A tryptophan on a helix was the landmark of this site on the target, a 4-oxalocrotonate tautomerase domain-containing protein from Actinomycetes. The site also took in several arginines and a proline-rich tail. The structures and binding outcomes below all came from prediction, with no experiment behind them.

Target sequence: MPHVTVHLCEDLLDDDSSRAIIHHLTEAVAGVAGGWARPLVVVELFGVPRAHWGLGGTPAVEHVANVTLAVRDRAFDDSVIPDAAARFIAAITDGMLAALGEGIRKNLNVLTLGVPSGRSGVGGEVATWDSTTPSPVP

Starting nanobody (VHH): QVQLVESGGGLVQAGGSLRLSCAASGFTDFILVMAWFRRAPGKEREFVAAIRVSDGALFYTDSVKGRFTISRDHAKNTVSLQMNSLRPEDTAVYYCATFDALRDGFYWGQGTRVTVSA

This is the structural model for those sequences.
């Protein structure tokens, strides 16, 4: 289940921008992973005061957002999704720009994480998948 | 074990309607989505429609919006696909599928064939 966490400057977060970010990041992830993922993409938004963005020991007031995508690690297998990391980074970047404008591009970071089988849980149960099990249809 | 059995496939003329059903058994508390996929001859399996179990939210691929309706009967634990205004390009084997959060993946039925003649 794809999980997207966004930390953005709190002055950019309102009812309109939150809906736009949730929409565009859901479409970005589903466009790379496949339409089956659309009902399963989780997007969480956290507003951060500009004074709370530290870089090198001081506030980095120009920074706009960090986006982290966590997916099962086999999503980064080329046989499952060709060039997945580059495609996720590009699509998530474009989604954030569609929501917040082109001006944020150089102050936007994207991180993609692969979660190994046995390293996620639901309701206290450990989620597992076989690396040889076919991925969901495209 | 989750088991999925599709029914309702057949031959229908373009512009016609068909209703697919999927009987699901062995459901766990971790099934998040019930879905229909299809595979046309010579093509990859593609997403058609889904229903989110928690709140009943509906999802469709663009080519079927306004023509297909996914629904669930909670009492009988079935999911259905009502297909209206059928076109020859809807010809495919249709698969019922359920997404299991603990597997991070789908269980699949065996499929039911739909053929739409001109």

Residues were numbered sequentially along each chain, not by an antibody scheme. At the start, the binder's F37, F47 and F106 gathered around that tryptophan, W36, while its L32, V33 and F99 met the target's L40. CDR3 also reached the target's R72 and the loop from V122 to W129.

The first mutant, F106M, replaced a CDR3 ring that rested on the target's W36. Compared with the starting design, it was predicted to reduce affinity. The methionine only grazed W36, and although the binder's F99 picked up contact there, the flexible chain apparently made a poor substitute for the ring in this setting.

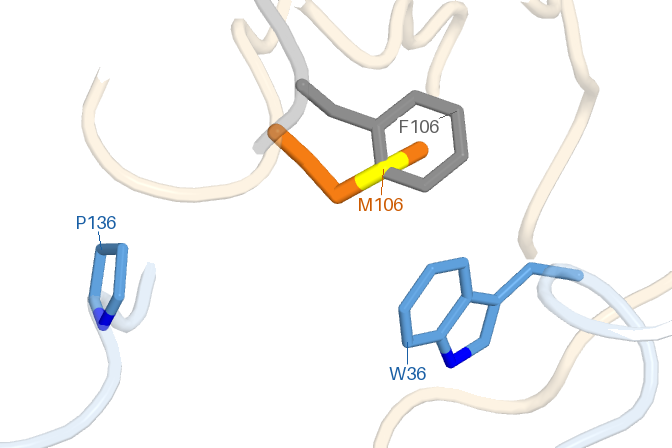
F106M, with the old side chain in gray, the new one in orange and the target's W36 and P136 in blue. These views use one predicted model apiece and draw its polar contacts as dashes; the discussion ignores those that don't recur across predictions.

F106P exchanged the same ring, with its contact to W36, for proline. With this substitution, the target was expected to be held more weakly than by the starting design. Proline merely brushed the target's S135, and the binder's F47 also came off W36. Proline was probably too short to cover the tryptophan and may have constrained the loop.

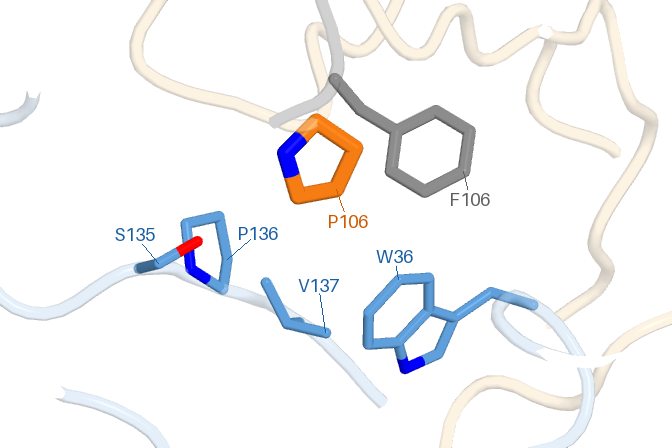
F106P beside the target's W36, S135, P136 and V137.

F59M altered a CDR2 residue that lay against the target's R38 and P39. Carrying it, the nanobody was predicted to be a weaker binder than the starting design. Methionine kept P39 but lost R38, suggesting that a flat ring spanned this part of the helix better.

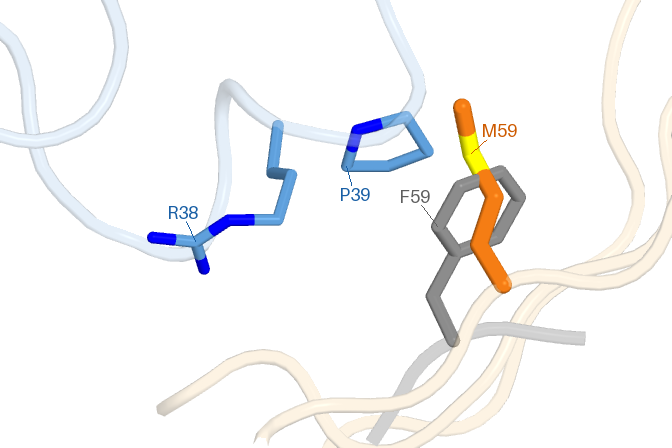
F59M beside the target's R38 and P39.

F30H changed a CDR1 ring that touched the target's V122 and E125. The mutant was computed to be better able to bind than the start, and it became the working design. Histidine stayed on V122, while the binder's F99 gained contact with the target's W36, and its L102 with V122. A smaller, polar ring plausibly suited the acidic E125, to which it donated or shared a hydrogen bond in later models.

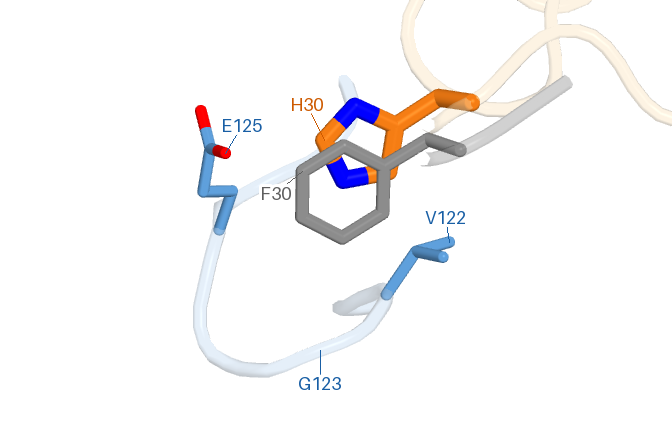
F30H with the target's V122, G123 and E125.

A101D put an acid at a CDR3 position whose backbone was hydrogen-bonded to the target's R72. Introducing it gave tighter predicted binding, and it joined H30 in the working design. Aspartate kept the backbone bond and added a salt bridge to R72. Pairing that positive charge likely outweighed the contact lost between the binder's L102 and the target's V122.

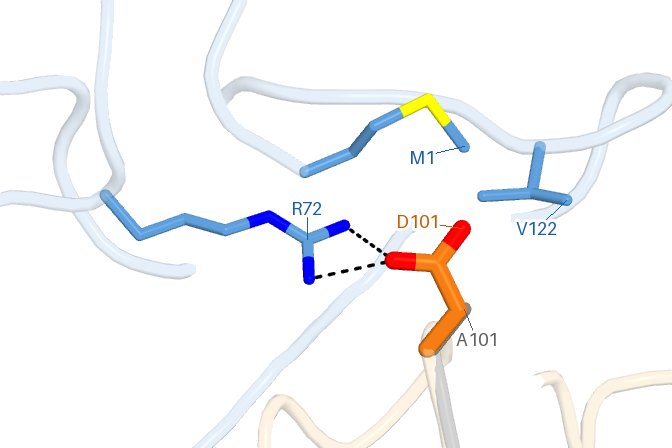
A101D with the target's M1, R72 and V122.

L32V+R52K+F106R involved all three CDRs. L32 had touched the target's L40, and R52 had leaned on P39 and bonded to its backbone. F106 had lain against W36, S135 and P136, with a backbone bond to P134. Relative to the working design, the mutant was predicted to reduce affinity sharply. Valine scarcely reached L40, lysine kept only the hydrogen bond, and arginine lost S135 and the P134 bond. Thinner packing and a charge beside W36 could each have contributed.

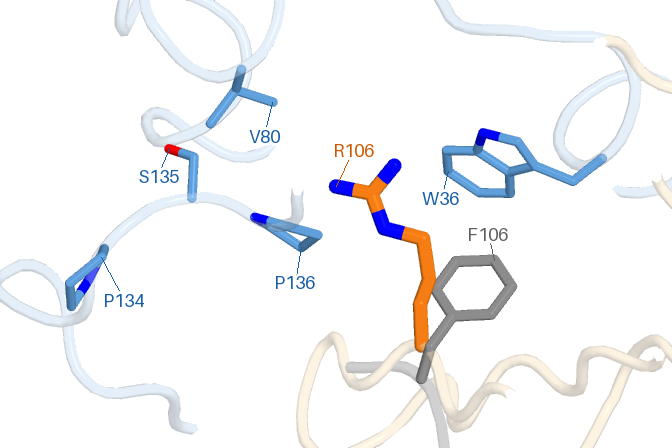
F106R among the target's W36, V80, P134, S135 and P136.

In V33Y+D104A+F106W, the old valine had touched the target's L40, and F106 had covered W36 and the tail. The binder's D104 had rested on the target's R72 and W129 and formed salt bridges with R72 and R74. With these substitutions, the target was expected to be held far more weakly. No reliable bound arrangement emerged, so contacts could not explain the result. Crowding by larger rings and loss of the acid were both possible causes.

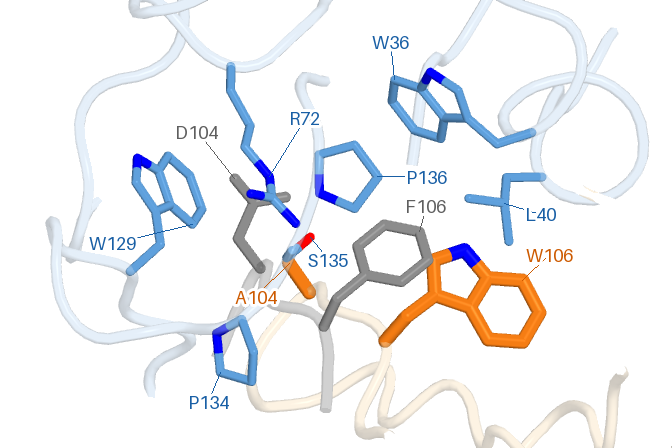
F106W and D104A with the target's W36, L40, R72, W129 and P134 to P136.

V33W+F59Y+R103L replaced the valine on the target's L40, the ring on its R38 and P39, and a CDR3 arginine that only skimmed its T128, W129 and T133. Carrying these, the nanobody was predicted to be a much weaker binder than the working design. It could not be placed on the target with confidence. As in the previous mutant, position 33 had received a large aromatic, hinting at limited room, though that substitution was not tested alone.

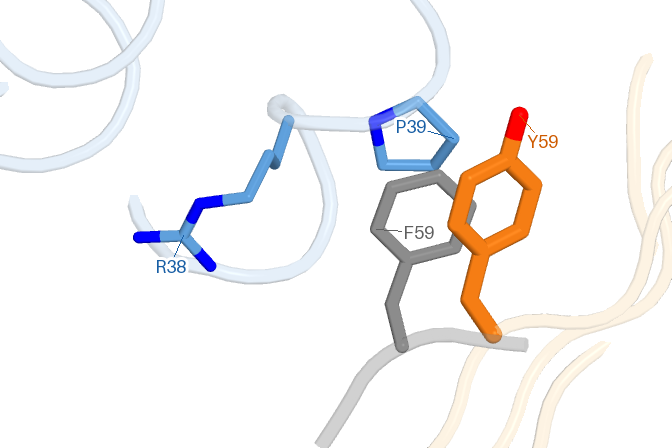
F59Y next to the target's R38 and P39.

D104Y on its own replaced the CDR3 acid paired with the target's R72 and R74. The mutant was computed to be far less able to bind. Tyrosine lay against the target's R72, A127 and W129 and hydrogen-bonded to S120, but the binder shifted. The salt bridges from position 104 disappeared, as did the one from the binder's D101, and the new contacts apparently could not replace that charge pairing.

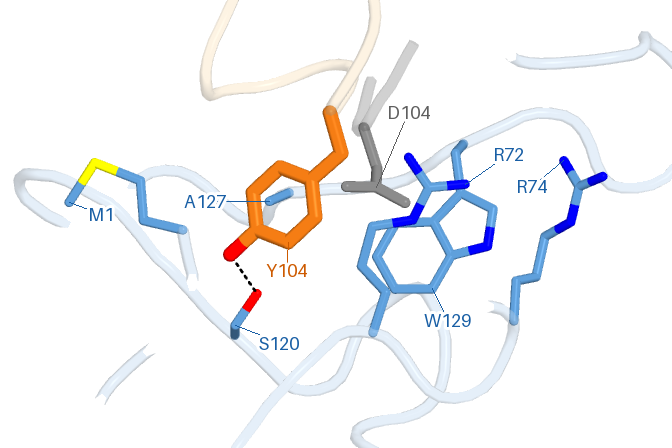
D104Y among the target's R72, R74, S120, A127 and W129.

H30F+F99W+D101A reversed the retained substitutions and enlarged a CDR3 ring that sat on the target's W36 and L40. H30 had touched the target's V122 and bonded to E125, and D101 had paired with R72. Introducing the set gave much looser predicted binding. Tryptophan kept the same partners, but the polar links to E125 and R72 were gone from the reverted positions, and the binder's F106 lost part of its hold on the tail. The reversions probably contributed, leaving the effect of W99 itself unclear.

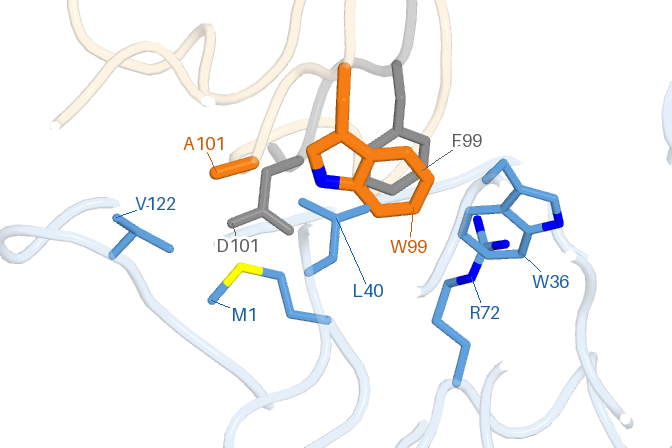
F99W and D101A with the target's W36, L40, R72 and V122.

F99Y+R103K+F106M lay wholly in CDR3. F99 had contacted the target's W36 and L40, R103 had lightly met T128, W129 and T133, and F106 had spanned W36 and P134 to P136. Compared with the working design, the mutant was predicted to enhance affinity, and all three substitutions were carried forward. Tyrosine kept its packing and added a hydrogen bond to the target's R72, while lysine remained peripheral. Methionine held W36, P136 and the P134 backbone bond, and the binder's Y107 settled on P134. The new hydroxyl was a plausible source of the gain, but no mutant isolated it. F106M had been unfavorable alone in the starting design, so its fit seemed to depend on its neighbors.

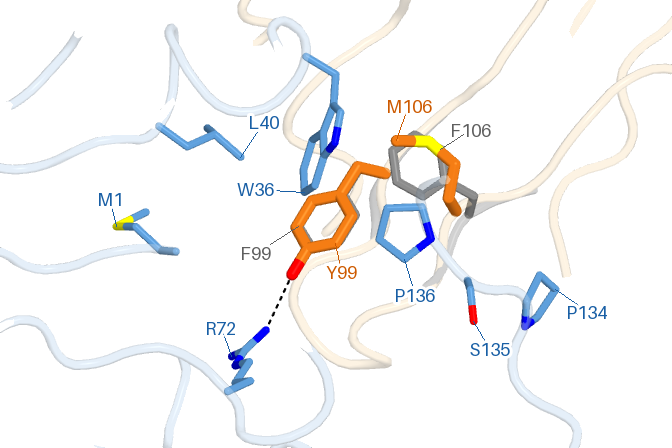
F106M and F99Y with the target's W36, L40, R72 and P134 to P136.

D104Q put a longer, neutral amide in place of the acid bridging the target's R72 and R74. With it, the target was expected to be held far more weakly than by the updated working design. Glutamine stayed on the target's W129 and bonded to the backbone of D130 but left the arginines, and the binder's D101 lost its salt bridge too. Polarity without charge appeared insufficient here.

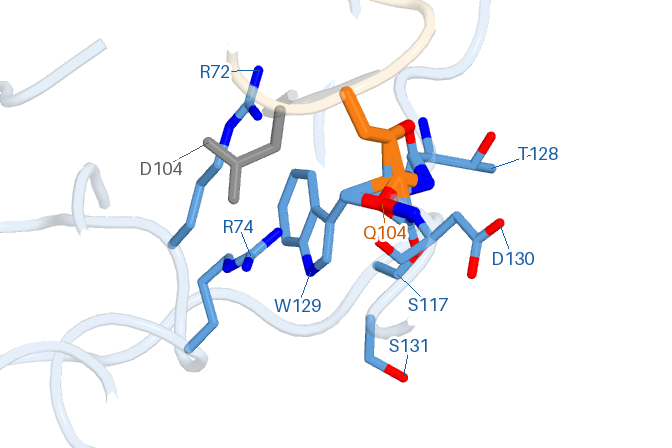
D104Q among the target's R72, R74, W129 and D130.

Y107R replaced the CDR3 ring resting on the target's P134. Carrying it, the nanobody was predicted to be a much weaker binder than the working design. Arginine found no lasting partner, and the binder's D101 and D104 lost their salt bridges to the target's R72. Besides removing a ring from the proline, the substitution may have disturbed the acidic loop with its positive charge.

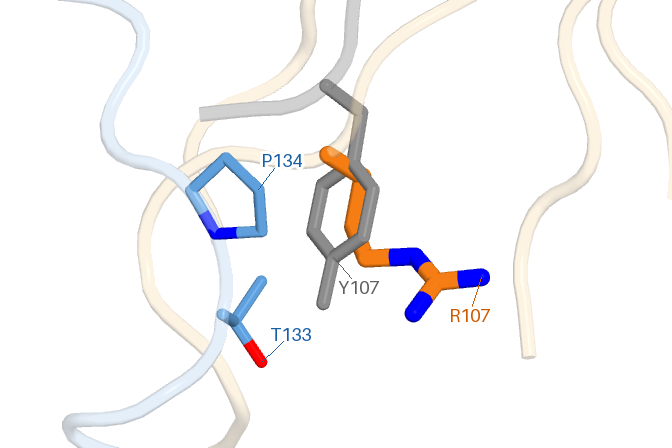
Y107R beside the target's T133 and P134.

D104Y was then tried in the design containing Y99, K103 and M106, where the aspartate still engaged the target's R72, R74 and W129. The mutant was computed to be far less able to bind. Tyrosine touched all of these and P136 but formed no salt bridge. The matching result in a different background suggested that charge mattered more here than added surface.

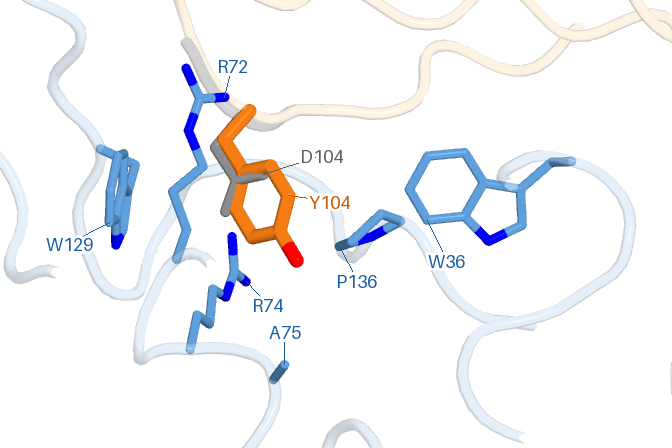
D104Y with the target's R72, R74, W129 and P136.

D101N+L102I+G105E changed the middle of CDR3. D101 had paired with the target's R72, L102 had lain on V122, E125 and A127 with a backbone bond to T128, and G105 had just reached T133 and P134. Introducing the set gave much looser predicted binding. Asparagine traded the salt bridge for a hydrogen bond, isoleucine kept leucine's contacts, and glutamate met T133, while the binder's M106 and Y107 lost their links to the target's P134. Neutralizing position 101 or losing glycine's flexibility could have been responsible.

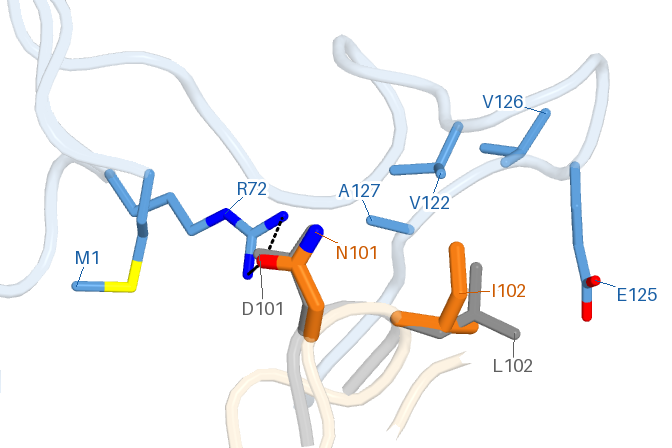
L102I and D101N with the target's R72, V122, E125 and A127.

D104W placed the largest aromatic side chain where aspartate had met the target's R72, R74 and W129. Compared with the working design, it was predicted to reduce affinity greatly. No dependable complex was obtained to inspect, but a bulky, uncharged ring presumably could not take over the acid's role.

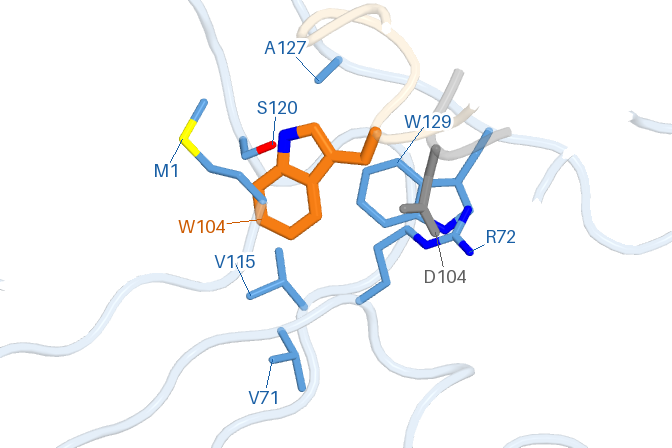
D104W among the target's R72, S120, A127 and W129.

The best design overall was F30H+F99Y+A101D+R103K+F106M. It was predicted to bind far better than the starting nanobody, with a confidently modelled interface.

Final sequence: QVQLVESGGGLVQAGGSLRLSCAASGFTDHILVMAWFRRAPGKEREFVAAIRVSDGALFYTDSVKGRFTISRDHAKNTVSLQMNSLRPEDTAVYYCATYDDLKDGMYWGQGTRVTVSA

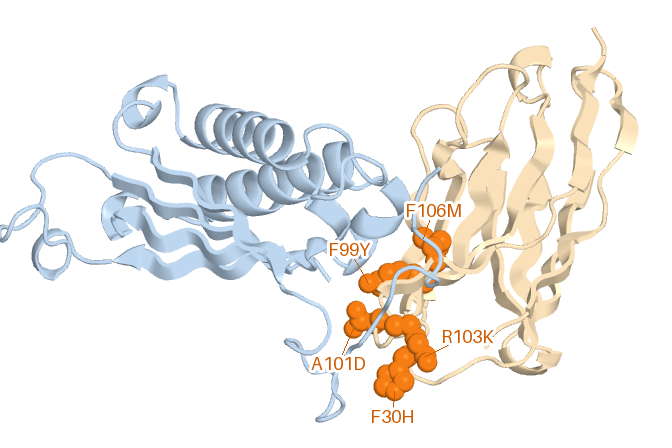
The whole final complex, with the target in pale blue, the binder in pale orange and the side chains that differ from the start as orange spheres.

Above all, the predictions favored short acids in CDR3 facing the target's arginines: D101 against R72, and D104 against R72 and R74. They also favored nonpolar cover for the target's helical patch, with the binder's F37, F47, Y99 and M106 on W36, its L32, V33 and Y99 on L40, and its R52 and F59 on P39. A ring suited position 59, whereas Y99 and M106 were supported only together with K103. Along the target's loop and tail, the preferred binder offered a polar H30 to E125, an aliphatic L102 to V122 and A127, and an aromatic Y107 to P134, with backbone bonds from positions 102 and 106.

The predictions disfavored every tested replacement of the binder's D104, along with methionine at 59, proline at 106 and arginine at 107. Large aromatics at 33, valine at 32, glutamate at 105 and arginine at 106 were also suspect, though each appeared only alongside other substitutions.